Nanobody designs against the RhuM protein

The target is the RhuM protein from Bacteroidales.

Target sequence: MKRGIIIIENKTVSVTGNEVWMTATEIAGLFHAGVPAVNAAIKAVRKSDVLNDYEVCRYMRLENGLHADVYALEIIIPIAFRLNTYCTHVFRRWWKTEKYGRKL

Starting nanobody, numbered sequentially along the chain: QVQLQESGGGLVQPGGSLRLSCAASGSPFRILARGWYRQVPGKERELVATIFSVGATDFADSARGRFTISRGNAKNTVYLQMNNLKPEDTAVYYCWSILFGGGLTETWGQGTQVTVSS

A model of the two together, with the target as the first chain:
């Protein structure tokens, strides 16, 4: 199954496909953050979560043949509000400002 | 096809409080977040508060510490509790939600006027 991804590029945020599922490593690459920081943020977001875990987290075989936990937008988006990097700043600004567009 | 309806706006003196309500109806898509924007005539809209589907919240600097955002028991209603109101909080407040399904889609309410005047 081909997973959708989030792209942050030159102050623009976009999402591909109908479903986004990203590993912690992919989220770390997205936000230019360390994997340990991303894992801590995931734990924090999930502790406040009242949603069913299968709706927002799955165990999936990746293109490289390895299996990993992947996380949906419901988890990824709040992570941008817990980490402090250039890329999360761009994301939060996009989120808060209509004129940067939230169109896909 | 989510529809949003605000209530609770009005006239209040500085230092006072208001609670805005936003009821959602229709079949929910994957709602990623709900929240409140405000707009002063002639200015761009400002995102004031967000509550994510997972329960986490975020606020504009101008609202942080004075406003809180919450969901009702059935989770189809979102509240903005606004305390220690200031004249600069005067604006039309819009309920807002963002959904994901083949892309990001935003839904807006009609707006409710909040006026803070001495």
């Amino acid at each position: 199954m081909k997973r959708g991804i989030i792209i942050i590029e030159n102050k623009t945020v976009s999402v591909t496909g109908n479903e986004v599922w990203m590993t912690a490593t992919e989220i770390a690459g997205l936000f230019h953050a360390g994997v340990p920081a991303v894992n801590a943020a995931i734990k924090a977001v999930r502790k406040s979560d009242v949603l069913n875990d299968y709706e927002v987290c799955r165990y999936m075989r990746l293109e490289n043949g390895l299996h990993a936990d992947v996380y949906a937008l419901e988890i990824i988006i709040p992570i941008a509000f817990r980490l402090n990097t250039y890329c999360t700043h761009v994301f939060r600004r996009w989120w808060k400002t209509e004129k940067y567009g939230r169109k896909l | 096809q989510v529809q949003l309806q605000e209530s609770g706006g009005g006239l209040v003196q500085p230092g006072g409080s208001l609670r805005l309500s936003c009821a959602a109806s229709g079949s929910p898509f994957r709602i990623l977040a709900r929240g409140w924007y405000r707009q002063v005539p002639g200015k761009e809209r400002e995102l004031v508060a967000t509550i994510f589907s997972v329960g986490a919240t975020d606020f504009a600097d101008s609202a942080r510490g004075r406003f809180t955002i919450s969901r009702g028991n059935a989770k189809n209603t979102v509240y903005l509790q606004m305390n220690n109101l200031k004249p600069e909080d005067t604006a039309v407040y819009y309920c807002w939600s963002i959904l994901f399904g083949g892309g990001l889609t935003e839904t807006w309410g009609q707006g409710t006027q909040v006026t803070v005047s001495s």

All structures and binding changes described here were predicted by computer, and none was measured experimentally.

1. The first variant was D58Y/G103R/E106D. Binder D58, in CDR2, lay against target F81. In CDR3, G103 had no steady contact, while E106 packed and formed a salt bridge with target R102. Predicted binding improved, and this became the baseline. Y58 kept F81 and added packing and a hydrogen bond with target K96, R103 met target K103, and D106 retained the salt bridge while touching target K99. The added contact surface may have helped, but no single replacement can be credited.

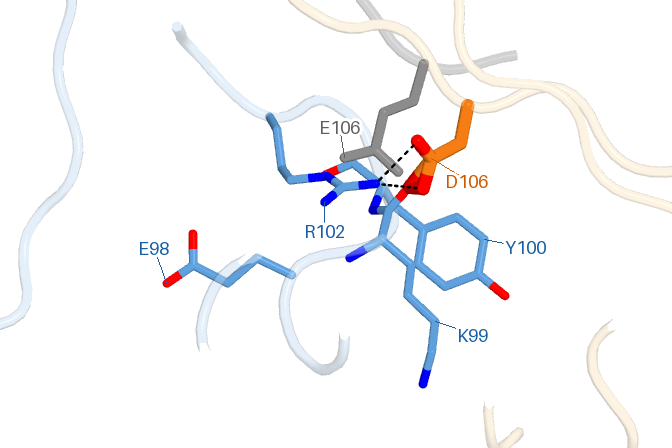
E106D beside target E98, K99, Y100 and R102, with the old side chain gray, the new one orange and target residues blue. Here and below, any dashes link polar atoms that lie close in one sampled model; the text counts only contacts that most of the models share.

2. I98W replaced a CDR3 isoleucine that rested on target W95. The modelled interaction became much weaker. Although the tryptophan reached target I77, F91, W94 and W95, its double ring may have been too bulky to sit comfortably among them.

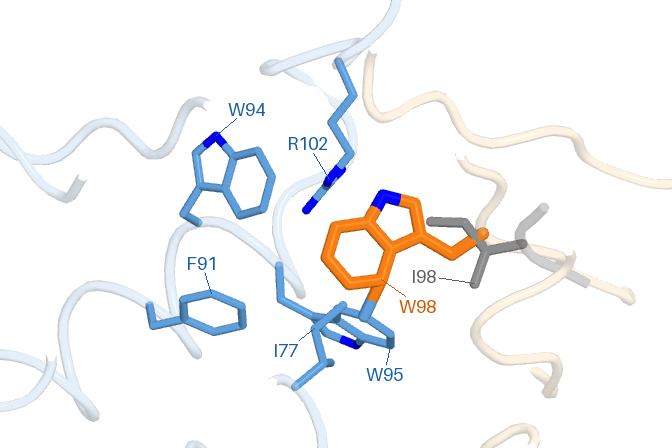
I98W with target I77, F91, W94 and W95.

3. I98F put a single aromatic ring in place of the same isoleucine next to target W95. This was predicted to strengthen binding and was carried forward. F98 contacted target I77, W94 and W95, and binder T50 gained packing and a hydrogen bond with W95, although binder L104 moved off W94. A phenyl ring probably filled this hydrophobic site better than isoleucine without the bulk of tryptophan.

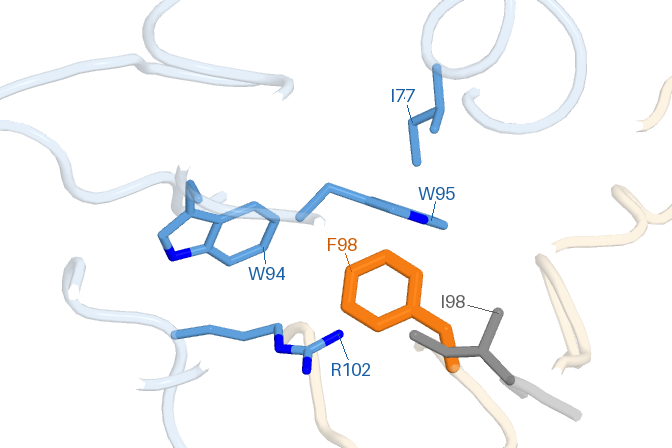
I98F with target I77, W94 and W95.

4. A33P/Y58W/L104P changed all three CDRs. Binder A33 had touched target W95, Y58 had engaged F81 and K96, and L104 had lain along the target strand at S14 and V15. The predicted effect was strongly negative, with no reliable binding pose. The prolines may have distorted their loops, or the tryptophan may have crowded its site; the variant could not separate these possibilities.

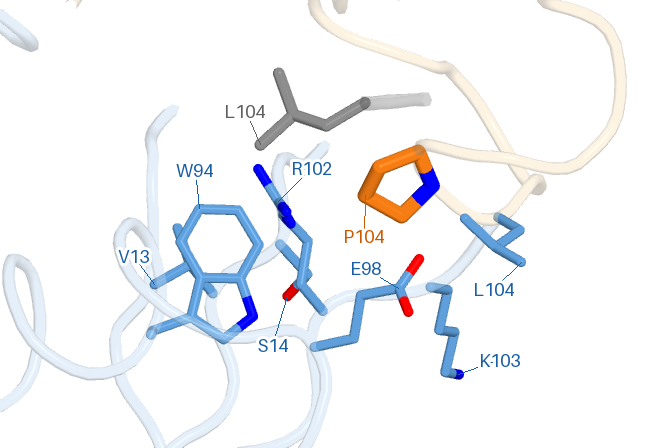
L104P, overlaid on the baseline pose, near target V13, S14 and W94.

5. S53K lengthened a CDR2 residue that only grazed target V50, L51 and E74. Predicted binding was essentially unchanged, so the baseline kept serine. The lysine lay against E74 without forming a salt bridge, and binder V54 lost its backbone hydrogen bond to target V50. A nearby opposite charge was apparently not enough to help.

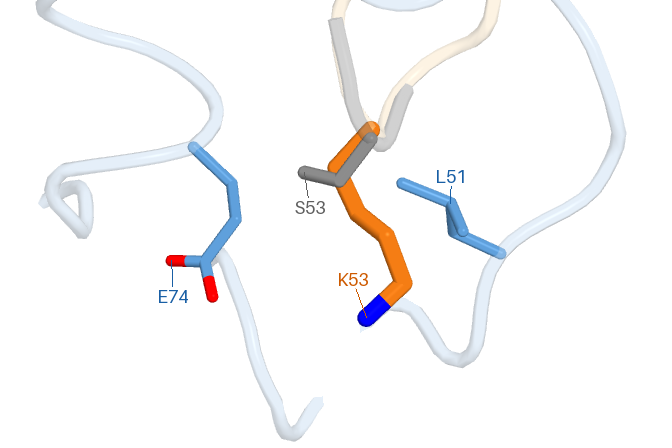
S53K beside target L51 and E74.

6. In L32E/Y58K/D106T, the replaced residues were CDR1 L32, which leaned on target L73 and E74; Y58, on target F81 and K96; and D106, paired with target R102. The modelled interface deteriorated sharply, and the nanobody could not be placed with confidence. Plausibly, glutamate repelled E74, lysine repelled K96 and threonine forfeited the salt bridge, though their separate costs are unknown.

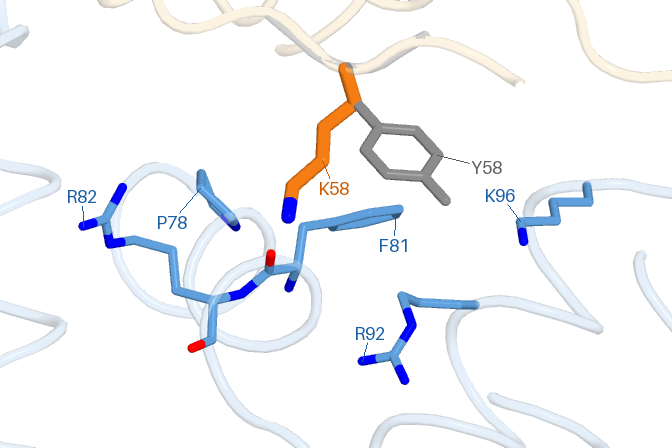
Y58K, overlaid on the baseline pose, near target F81, R82, R92 and K96.

7. F98Y added a hydroxyl to the CDR3 ring seated among target I77, W94 and W95. Predicted binding was greatly reduced. The tyrosine touched W95 and K99 but neither I77 nor W94, and binder T50 lost its hold on W95. New contacts elsewhere did not compensate. The site likely had little room for a polar group at the ring's tip.

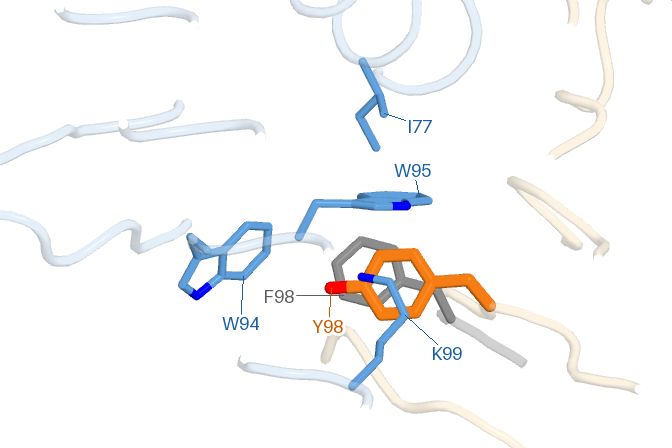
F98Y with target I77, W94, W95 and K99.

8. S53V placed a small hydrophobic side chain where the CDR2 serine brushed target V50, L51 and E74. The modelled interaction stayed about as strong, and the replacement was not kept. Valine contacted E74, while binder V54 lost packing with target D49 and its backbone bond to V50. Together with S53K, this suggested a tolerant position with little to offer.

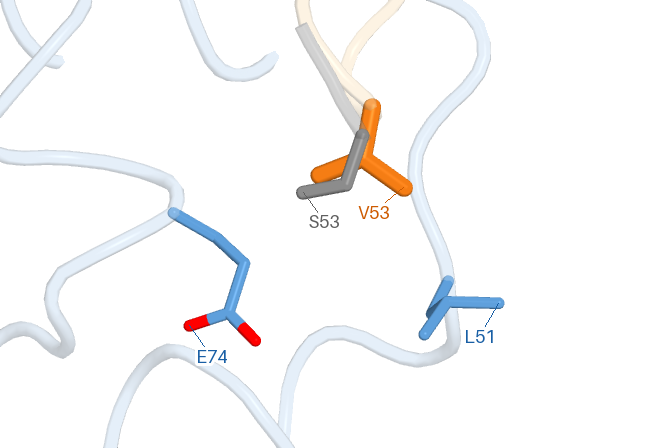
S53V beside target L51 and E74.

9. G55V gave a side chain to a CDR2 glycine in marginal contact with target S48. The replacement was predicted to weaken binding. Valine came no more firmly against S48, and binder V54 lost its backbone hydrogen bonds to target D49 and V50, though binder L32 gained target I77. Glycine may have allowed a loop conformation that a branched residue strained.

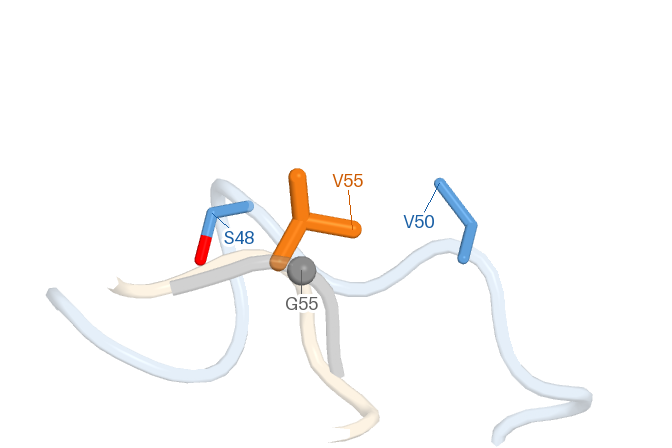
G55V near target S48 and V50.

10. F52L/V54A/Y58W altered much of CDR2. Binder F52 had nestled among target I77, P78, F81 and W95. V54 had touched target V45, D49 and E74 and made backbone bonds to D49 and V50, while Y58 had met F81 and K96. Predicted binding fell steeply, leaving no dependable pose. Shrinking two hydrophobic residues may have left gaps, but the tryptophan could also have been responsible.

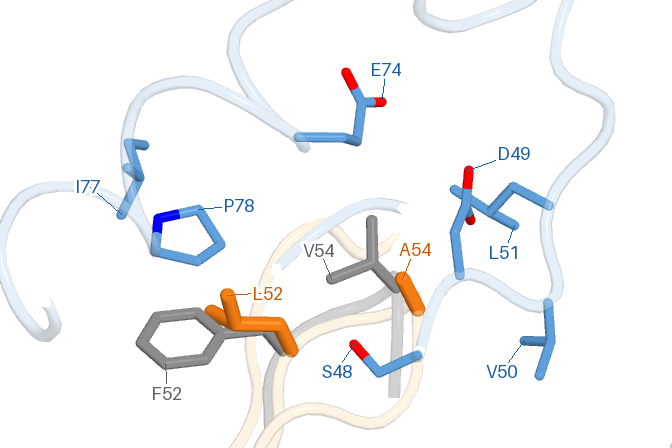
F52L and V54A, overlaid on the baseline pose, near target D49, V50, E74, I77 and P78.

11. V54P replaced the CDR2 valine that contacted target V45, D49 and E74 and bonded through its backbone to D49 and V50. The predicted effect was neutral, and valine stayed. Proline, which lacks a backbone NH, made neither bond but packed against target V45, E74 and P78, while binder L32 picked up I77. Either the new packing compensated or those bonds contributed little.

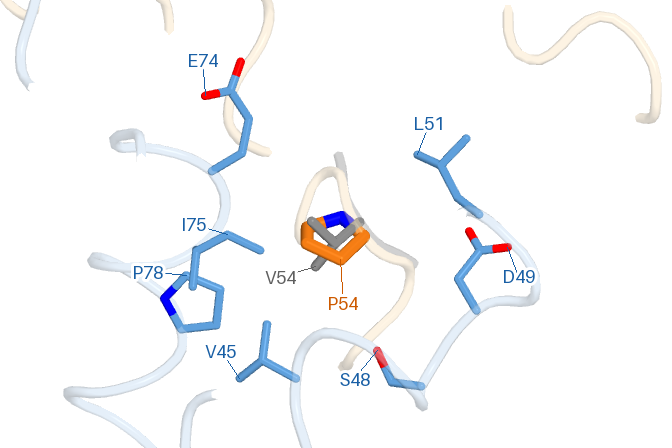
V54P with target V45, D49, E74 and P78.

12. V54L enlarged the same valine beside target V45, D49 and E74. Predicted binding showed no real change, and the baseline stood. Leucine kept the backbone bond to D49, added one to target S48, and lay against L51, E74 and I75. This part of the target seemed to accept several nonpolar shapes equally.

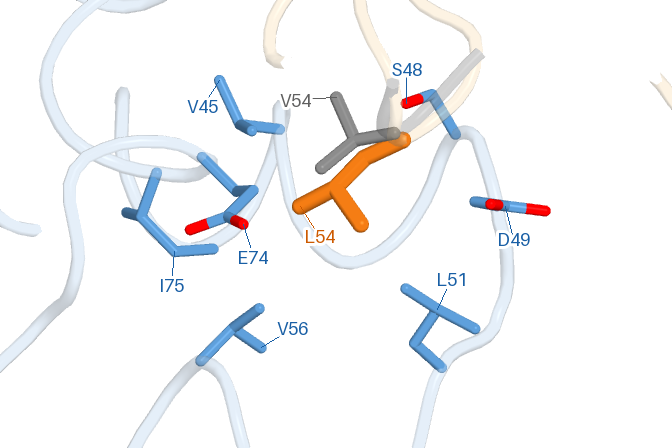
L54 of variant V54L with target S48, D49, L51, E74 and I75.

13. F52N/S53N/D106Y replaced the CDR2 ring among target I77, P78, F81 and W95, its lightly engaged neighbor, and the CDR3 partner of target R102. The modelled interaction got far weaker, and no convincing pose emerged. Since position 53 had tolerated other residues, a polar amide in the hydrophobic site or the missing salt bridge seemed likelier causes.

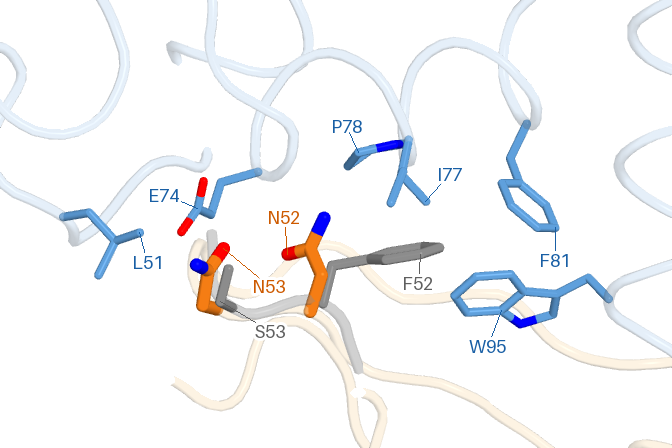
F52N and S53N, overlaid on the baseline pose, near target E74, I77, P78, F81 and W95.

14. F52L/F100P/L104G again changed binder F52 at the target's I77, P78, F81 and W95 patch. It also replaced CDR3 F100, which touched target V15, N18 and L73, and L104, which touched S14 and V15. The combination was predicted to weaken binding severely and gave no trustworthy pose. Reduced hydrophobic packing and an altered CDR3 backbone may both have contributed.

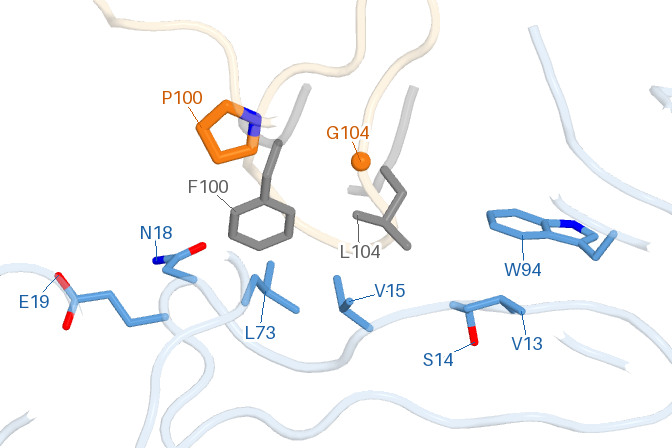
F100P and L104G, overlaid on the baseline pose, near target S14, V15, N18 and L73.

15. Y58I exchanged the CDR2 tyrosine that lay against target F81 and K96 and hydrogen bonded to the latter. The modelled interface was neither better nor worse, so tyrosine remained. Isoleucine contacted only F81. Nonpolar packing there appeared sufficient, making the bond to K96 an unlikely sole explanation for the gain in variant 1.

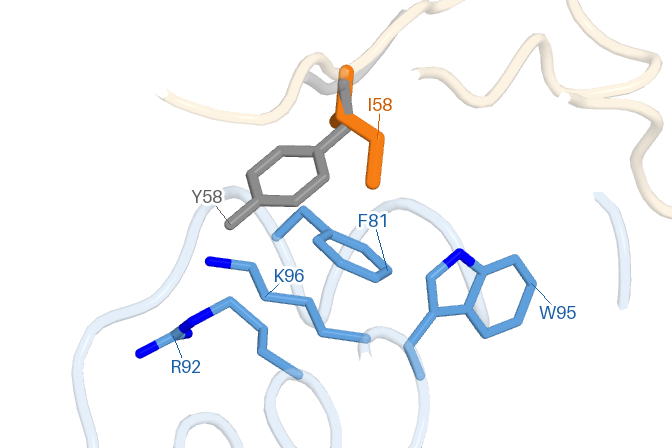
Y58I beside target F81 and K96.

16. F98S removed the CDR3 ring from its place among target I77, W94 and W95. The predicted effect was negative. Serine touched only W95, and binder Y37 and T50 lost their hydrogen bonds to that residue. It probably left the site underfilled, although this cost less than tyrosine had, suggesting that a poor fit mattered more than empty space.

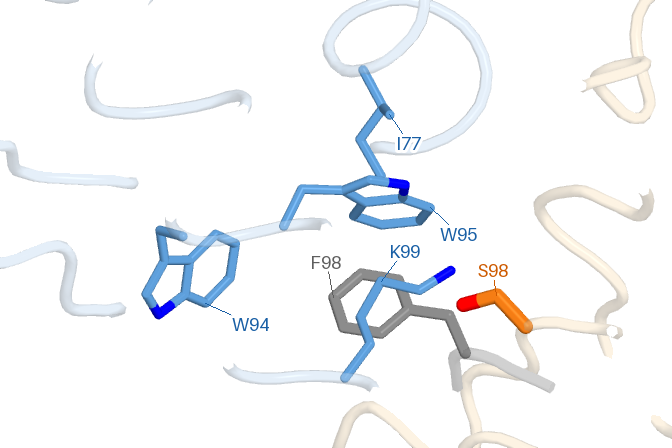
F98S with target I77, W94 and W95.

17. A56K extended a CDR2 alanine that scarcely reached target S48. Predicted binding stayed level, and the lysine was not retained. It contacted target V45, and binder E44 formed a salt bridge with target K99. Binder V54 lost both backbone bonds, so their loss alone was unlikely to explain the G55V result.

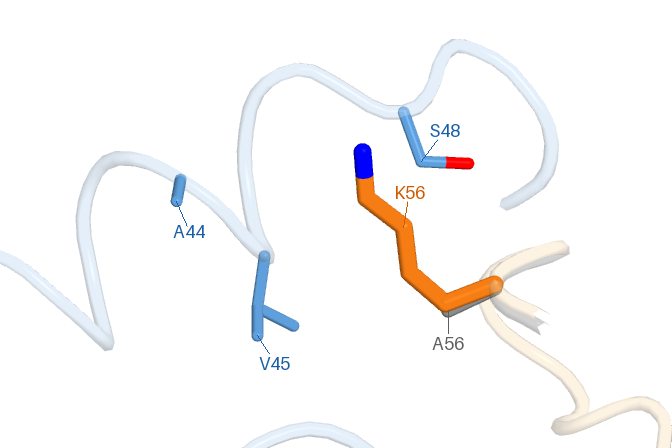
A56K near target A44, V45 and S48.

18. A56M put a long, uncharged side chain in place of the same alanine near target S48. The modelled interaction got stronger, and the variant became the baseline. Methionine lay against target P78 and R82, extending the coverage of the helix already contacted by binder F52. Its flexible, nonpolar chain probably suited that surface better than lysine, whose charge would be unwelcome beside R82.

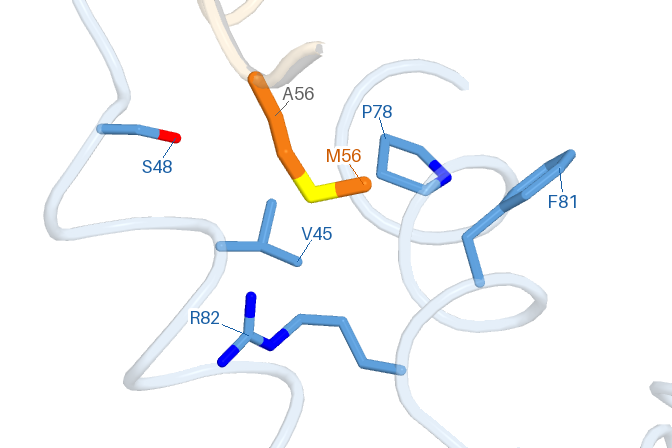
A56M with target P78, F81 and R82.

The best design overall carried A56M/D58Y/I98F/G103R/E106D. Its predicted binding was far stronger than that of the starting nanobody, and its interface was modelled with confidence.

Final sequence: QVQLQESGGGLVQPGGSLRLSCAASGSPFRILARGWYRQVPGKERELVATIFSVGMTYFADSARGRFTISRGNAKNTVYLQMNNLKPEDTAVYYCWSFLFGGRLTDTWGQGTQVTVSS

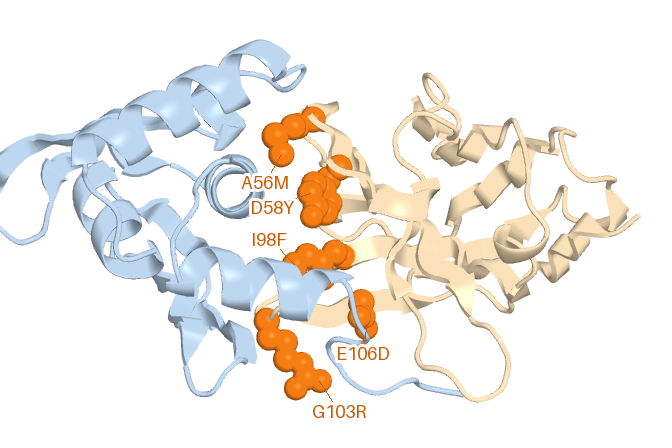
The whole final complex, with the target pale blue, the binder pale orange and the side chains that differ from the start as orange spheres.

The predictions favored hydrophobic coverage of the target's helical surface around I77, P78, F81, W94 and W95. Target W95 was central, contacted in the final model by binder A33, Y37, L47, T50, F52, W96 and F98. Phenylalanine was the best residue tried at binder position 98, and methionine at 56. Position 58 did equally well with tyrosine or isoleucine against target F81.

Around this core, binder L32 lay against target L73 and E74, R30 paired with E74, and F100 and L104 covered the strand around target V15. Keeping F52, L32, F100 and L104 looked prudent, though they were only replaced in combinations. The value of binder R103 and D106 remained uncertain, as neither made a steady contact in the final model. Positions 53 and 54 tolerated their single replacements without predicted gain.

The predictions argued against tryptophan, tyrosine or serine at binder position 98 and against valine in place of G55. Less directly, they also disfavored prolines at 33, 100 and 104, smaller or polar residues at 52, and charges matching those of nearby target E74 or K96.